Target, a DUF7674 family protein from Gammaproteobacteria: MIVNENCMKLILNKVPEFELAWQAHLEFWGDEKAGLSNDLSEFASYLVDNIETLSIDKRQDIFLFIETCLNEGDESVKDAVATCLLENLLNAVSEGRVDSKLFVNLLGQESKKFCKSWDEFTGVKTPGL

Starting binder, a nanobody: EVQVVESGGGLVQPGGSLRLSCAASGFTFSSGSIYLGWYRQAPGNQHERVAIIINPSRTKYPDSVKGRFTISRDNAKNTGYLQMNSLKSEDTAVYYCAALLVLEGASLYWGQGTQVTVSS

Folding the sequences together gives this model.
């Protein structure tokens, strides 16, 4: 079960390359709890900045994990992954900061469903969707 | 059945104000991530997004209405609102409410629209 308390640990196990950014994020918050929304937004920023340098296998692992969160996560995990990770990634695409071609074919069924609905809601067309 | 239904449209003079309501049924605003948007369509045009509320503290508006329109929601009443001030003839359109239900398979539900006419 992917729950609020273990989601980021699972991400760090799959994407050890994120560890440096993660430690900086923890130092910024100090003794305060950032919350899963802020934590996943930080991971979204990492992906936007680094997805071009990640191997295809690593990208596939990341987007499979995202899909697993949407299928098997608790409500807070499903919500935060959709609205703080996928939403931020799509916003970065529409702002020209990342090429959707790098991940759009890796989106699972639930991930793709959210992304299409987000495009309809915002009136933006993400290439490849 | 999940629905949103708009109300509060009507005829108003330029410079006037109007408040539209978006009543939700078949779901509650408090049951998960629910995003609300207001859109408008004038005859012969594509619809235009005029306000969205992404989460309780995040709202977005196009420049054409920024400072004049305010989106809000009252979770206890299961109702969203669009406050429209300083109305201009260009604001004449059918206004639609839409709800994106993130935890309900990312489903987007549209209302049937309410007419707003700004005319002397």
């Amino acid at each position: 079960m992917i729950v609020n308390e273990n989601c980021m640990k699972l991400i760090l196990n799959k994407v050890p390359e994120f560890e440096l950014a993660w430690q900086a994020h923890l130092e910024f918050w100090g003794d305060e709890k950032a919350g899963l929304s802020n934590d996943l937004s930080e991971f979204a920023s990492y992906l936007v900045d680094n997805i071009e340098t990640l191997s295809i296998d690593k990208r596939q692992d990341i987007f499979l994990f995202i899909e697993t969160c949407l299928n098997e996560g608790d409500e807070s995990v499903k919500d935060a992954v959709a609205t703080c990770l996928l939403e931020n990634l799509l916003n970065a695409v529409s702002e020209g900061r990342v090429d959707s071609k790098l991940f759009v074919n890796l989106l699972g069924q639930e991930s793709k469903k959210f992304c299409k609905s987000w495009d309809e809601f915002t009136g933006v067309k993400t290439p490849g969707l | 059945e999940v629905q949103v239904v708009e109300s509060g449209g009507g005829l108003v003079q330029p410079g006037g104000s109007l408040r539209l309501s978006c009543a939700a049924s078949g779901f509650t605003f408090s049951s998960g991530s629910i995003y609300l948007g207001w859109y408008r369509q004038a005859p012969g045009n594509q619809h235009e997004r005029v306000a969205i509320i992404i989460n309780p503290s995040r709202t977005k508006y196009p420049d054409s209405v920024k400072g004049r329109f305010t989106i809000s929601r009252d979770n206890a009443k299961n109702t969203g609102y669009l406050q429209m001030n300083s109305l201009k003839s260009e604001d004449t359109a059918v206004y639609y409410c839409a709800a994106l239900l993130v935890l309900e398979g990312a489903s987007l539900y549209w209302g049937q629209g309410t007419q707003v006419t700004v005319s002397s």

The site is mostly helical. One stretch of the target presents the charged residues E75, K78, D79 and E87, along with T83. Another presents the aromatics F114, W118 and F121, along with S117, E120 and T122.

All structures and outcomes here are computed predictions, not assay results. Numbering is sequential along each chain and follows no antibody scheme. Each step edits the template, meaning the best binder so far, and is compared with it.

Q: Is S31→D + S33→G predicted to be an upgrade?

A: No, a downgrade. In CDR1, S31 has no steady contact, while S33 hydrogen-bonds to target D79. The variant cannot be placed reliably on the target. Either losing the hydroxyl or adding negative charge near an acidic patch could be responsible.

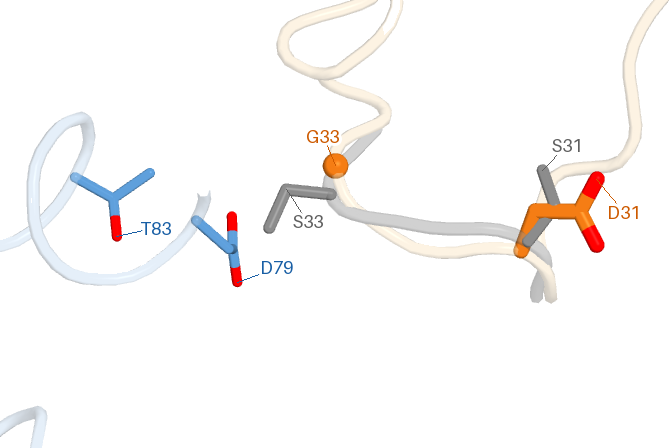
S31→D + S33→G near target D79 and T83, with old side chains gray, new ones orange and target residues blue. In every panel, a dashed line is a polar contact in that particular model; some don't hold up in repeat predictions, and the text doesn't count them.

Q: Is the L36→D variant expected to bind worse?

A: Yes, far worse. CDR1's L36 only grazes target F121, and the variant's placement is uncertain, so contacts explain little. A charge at this hydrophobic position may disturb the nanobody's own packing.

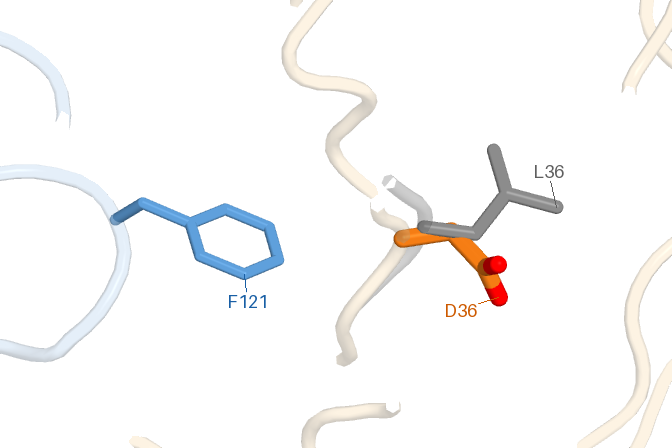
L36→D near target F121.

Q: Is modelled binding impaired by S31→F + L103→D?

A: Yes, severely, and no dependable complex emerges. CDR3's L103 lies against target E75, K78 and D79, whereas S31 has no regular partner. Aspartate plausibly repels the two acids, although the edits are not tested separately.

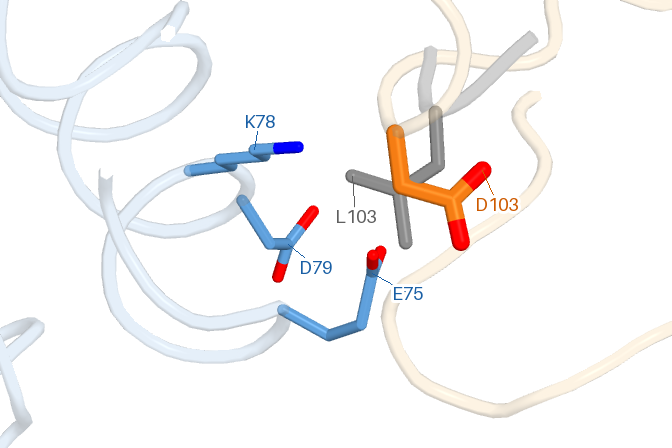
L103→D near target E75, K78 and D79.

Q: How does Y35→E + I54→A compare with the template in predicted affinity?

A: It falls far short, with no clear binding geometry. CDR1's Y35 rests against target T83, W118 and F121 and hydrogen-bonds to target E87, while CDR2's I54 also meets that tryptophan. Both edits remove hydrophobic surface, and glutamate may repel target E87.

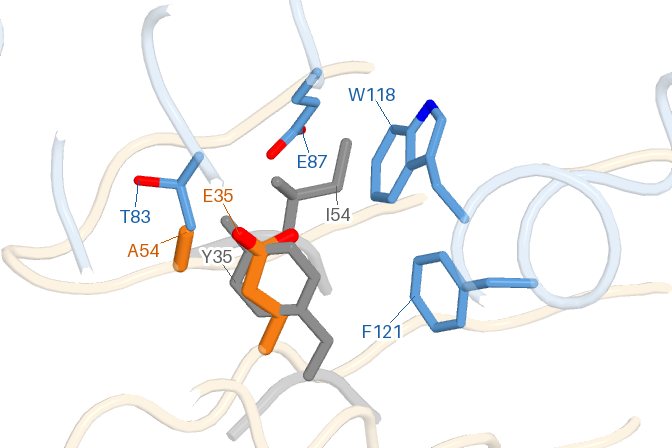
Y35→E + I54→A near target T83, E87, W118 and F121.

Q: Does the S33→N variant hold the target more tightly?

A: Seemingly not; its predicted grip loosens sharply, leaving its contacts uncertain. Asparagine can form hydrogen bonds, but it may be too large to reproduce serine's bond to target D79.

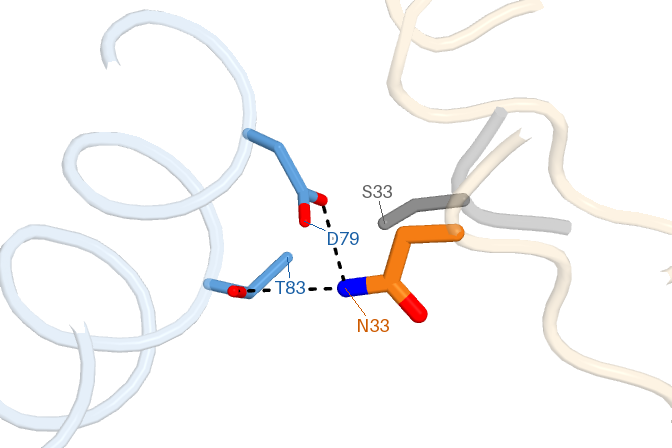
S33→N near target D79 and T83.

Q: Is Y35→K + L36→F a predicted upgrade?

A: No, a large downgrade, with no trustworthy fit. Lysine could in principle pair with target E87, but it lacks the ring that meets target W118 and F121. Binder L36 makes only glancing contact, and this step cannot separate the two effects.

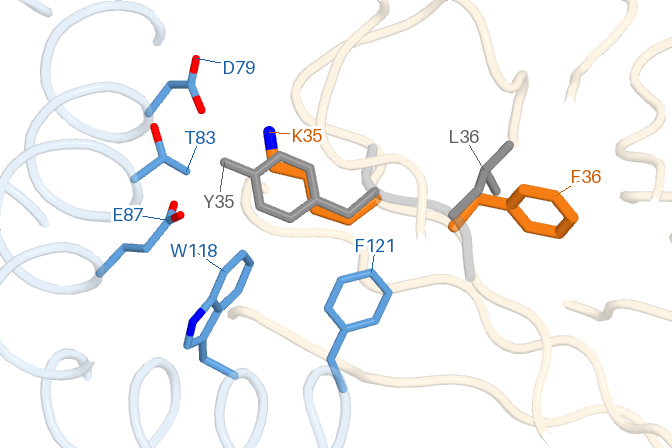
Y35→K + L36→F near target D79, T83, E87, W118 and F121.

Q: Is the S33→G variant expected to bind worse?

A: Yes, worse, and its position on the target is unresolved. This edit therefore hurts even without S31→D. Glycine lacks the hydroxyl that bonds to target D79 and may also loosen CDR1.

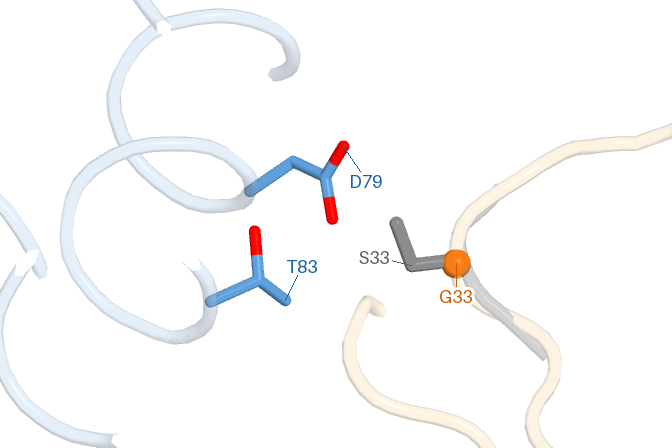
S33→G near target D79 and T83.

Q: Is computed binding impaired by Y35→R?

A: Yes, impaired, with no reliable new contacts to inspect. Arginine's charge complements target E87, but apparently cannot make up for tyrosine's fit against target T83, W118 and F121.

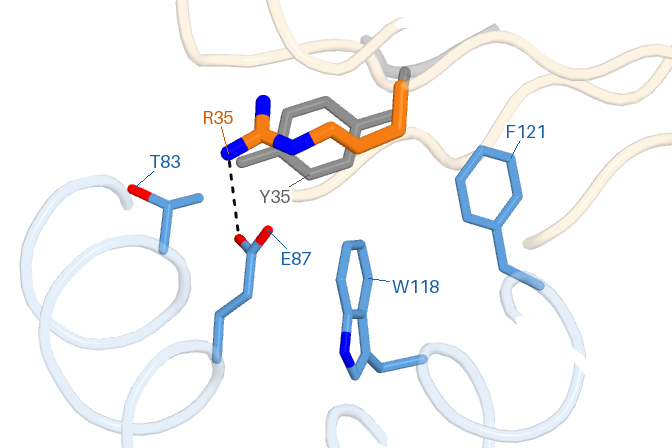
Y35→R near target T83, E87, W118 and F121.

Q: How does I54→L + R58→K compare with the template in predicted affinity?

A: It outperforms the template, and both edits carry forward. In CDR2, L54 keeps isoleucine's contact with target W118. R58's salt bridge to target E87 disappears, and K58 finds no lasting partner. Binder Y35 now packs against that glutamate, perhaps a worthwhile trade, but neither edit can be credited alone.

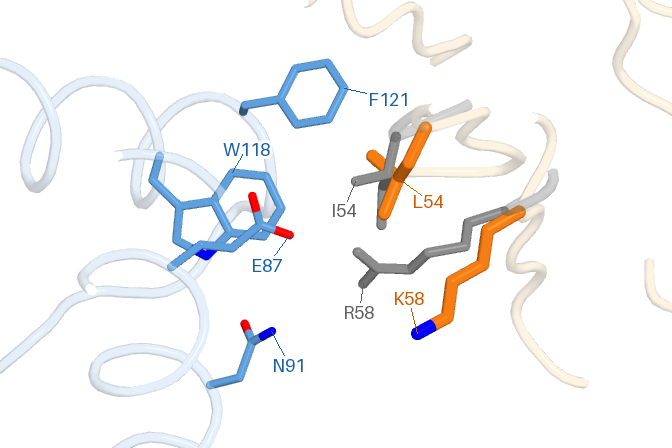
I54→L + R58→K near target E87, N91, W118 and F121.

Q: Does the A106→T variant hold the target more tightly?

A: Seemingly not; its modelled grip weakens greatly, and no convincing arrangement remains. CDR3's A106 sits against target F114 while its backbone hydrogen-bonds to target S117. So close an approach probably leaves no room for branched threonine.

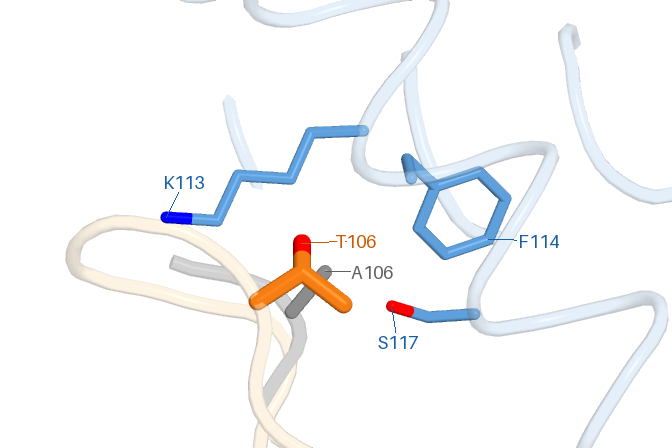
A106→T near target K113, F114 and S117.

Q: Is L54→M + L103→R predicted to be an upgrade?

A: No, a steep downgrade, without a well-defined complex. The edits replace leucines that meet target W118 and the target's E75, K78 and D79 patch, respectively. Arginine may fit poorly despite the nearby acids, though flexible methionine could share the blame.

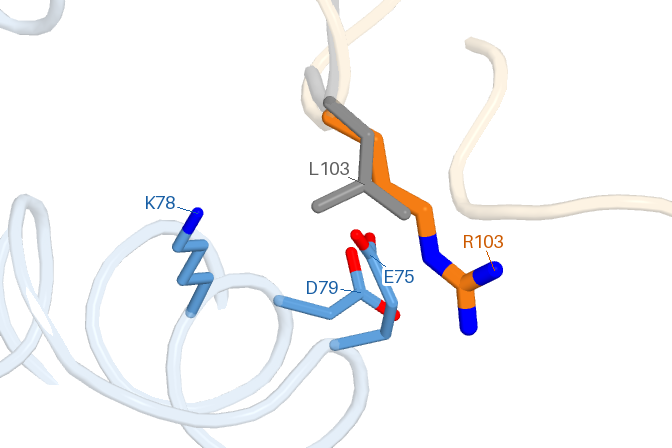
L103→R near target E75, K78 and D79.

Q: Is the Y35→W variant expected to bind worse?

A: Yes, far worse, and its orientation is unclear. Tryptophan is aromatic, but it lacks the hydroxyl that bonds to target E87, and its bulk may crowd target T83, W118 and F121.

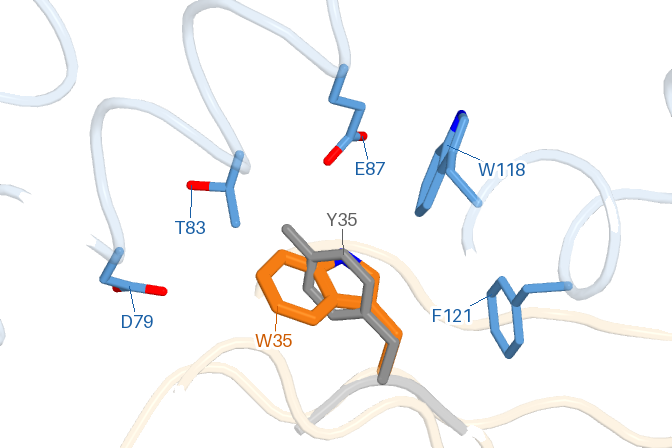
Y35→W near target D79, T83, E87, W118 and F121.

Q: Is predicted binding impaired by L36→F?

A: Not at all; it is greatly enhanced, and F36 joins the template. Like leucine, it only brushes target F121, but packing shifts elsewhere. Binder I52, L100 and V102 gain contact with target T122, W118 and D79, respectively, while binder Y35 and Y39 lose packing against target E87 and F121. The ring may act indirectly by repositioning the binding loops. This also suggests that lysine caused the loss in Y35→K + L36→F.

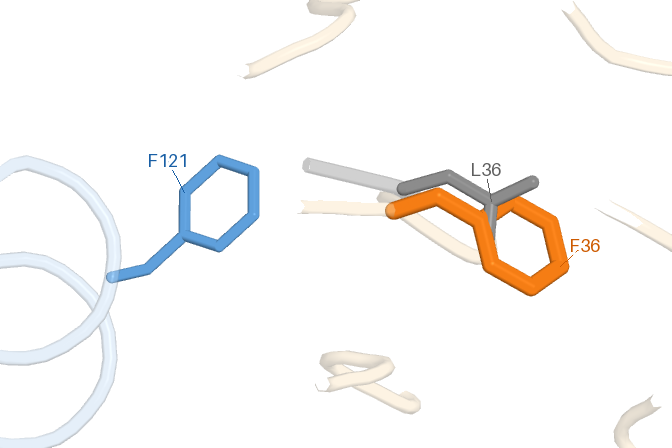
L36→F near target F121.

Q: How does Y35→D compare with the template in computed affinity?

A: It falls well short and has no settled placement. Aspartate is probably too small to cover target W118 and F121, and it puts a like charge where tyrosine donates a hydrogen bond to target E87.

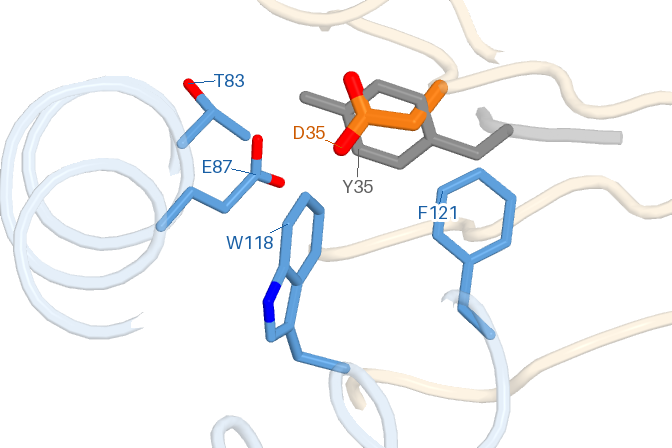
Y35→D near target T83, E87, W118 and F121.

Q: Does the L54→I variant hold the target more tightly?

A: Seemingly yes, by prediction, so I54 returns to the template. Leucine here touches target W118 and F121, isoleucine only the former, and binder V102 loses contact with target D79. These losses do not explain the gain, though isoleucine's branching may suit the local backbone. The result hints that R58→K drove the earlier paired improvement, but the template has since gained F36.

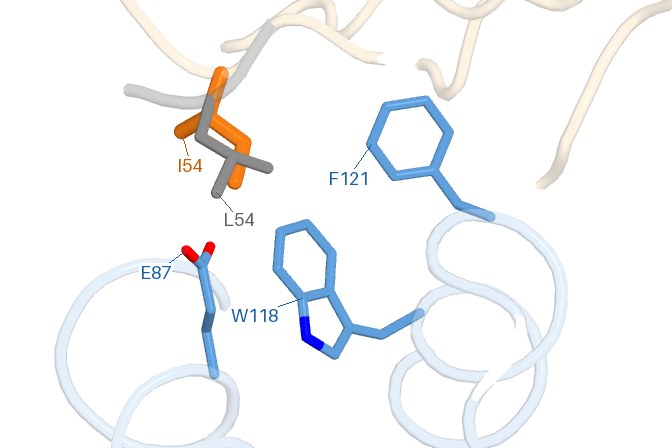
L54→I near target E87, W118 and F121.

Q: Is S107→T a predicted upgrade?

A: No, more of a sidegrade, so the template keeps S107. This CDR3 serine skims target S117, and threonine adds only a faint touch on target K113, while binder L100 loses its packing against target F121. The position appears peripheral.

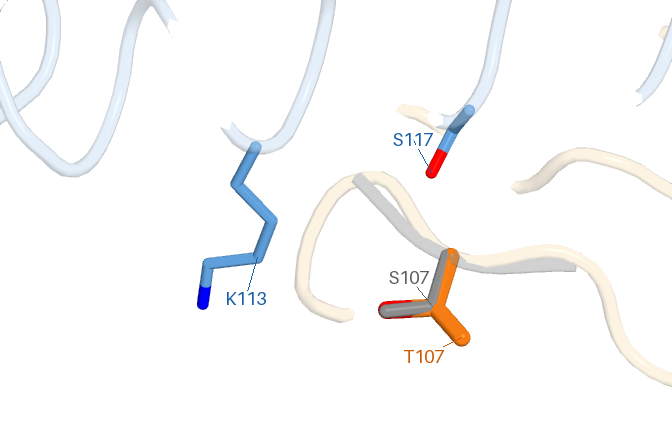
S107→T near target K113 and S117.

Q: Does the L103→V variant hold the target more tightly?

A: Seemingly not; its computed grip is far looser. Leucine spans target E75, K78 and D79, but valine reaches only the last. Binder S31 gains a hydrogen bond to target E75, and binder V102 meets target F114, without making up the loss. Side-chain length appears to matter here.

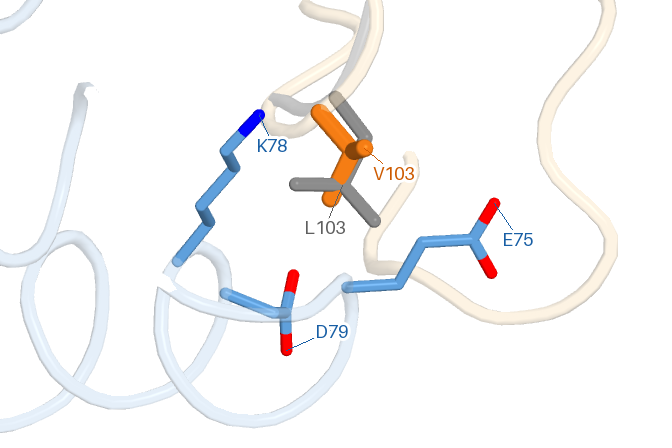
L103→V near target E75, K78 and D79.

The best design overall carries L36→F + R58→K and is predicted to bind far better than the start: EVQVVESGGGLVQPGGSLRLSCAASGFTFSSGSIYFGWYRQAPGNQHERVAIIINPSKTKYPDSVKGRFTISRDNAKNTGYLQMNSLKSEDTAVYYCAALLVLEGASLYWGQGTQVTVSS

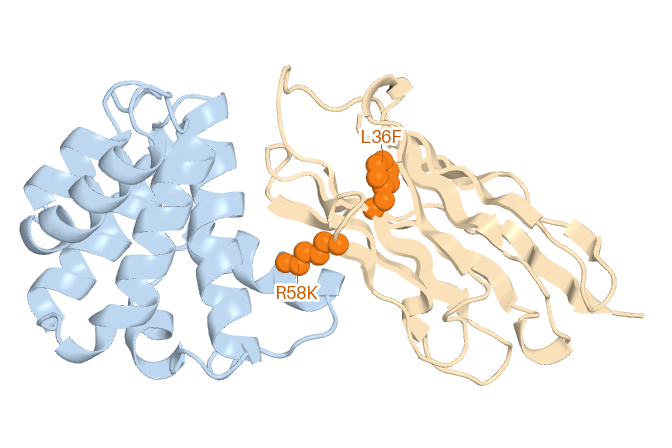
The final complex, with the target pale blue, the binder pale orange and side chains that differ from the start as orange spheres.

The predictions favor a binder that covers the target's aromatics with closely fitting hydrophobic side chains. Binder Y35 is central, supplying both a ring for packing and a hydroxyl for target E87. Binder I52, I54, L100 and L108 extend the cover over target W118 and F121, and small A106 fits against target F114. Framework Y39 and R49 hydrogen-bond to the target's backbone.

At the charged patch, the predictions favor serine at binder position 33 to bond with target D79, and leucine at binder position 103 for its nonpolar reach. They also favor binder F36, apparently as indirect support, and more tentatively K58. They argue against a charge or tryptophan at binder position 35, aspartate at 36, glycine or asparagine at 33, a shorter side chain at 103 and added bulk at 106.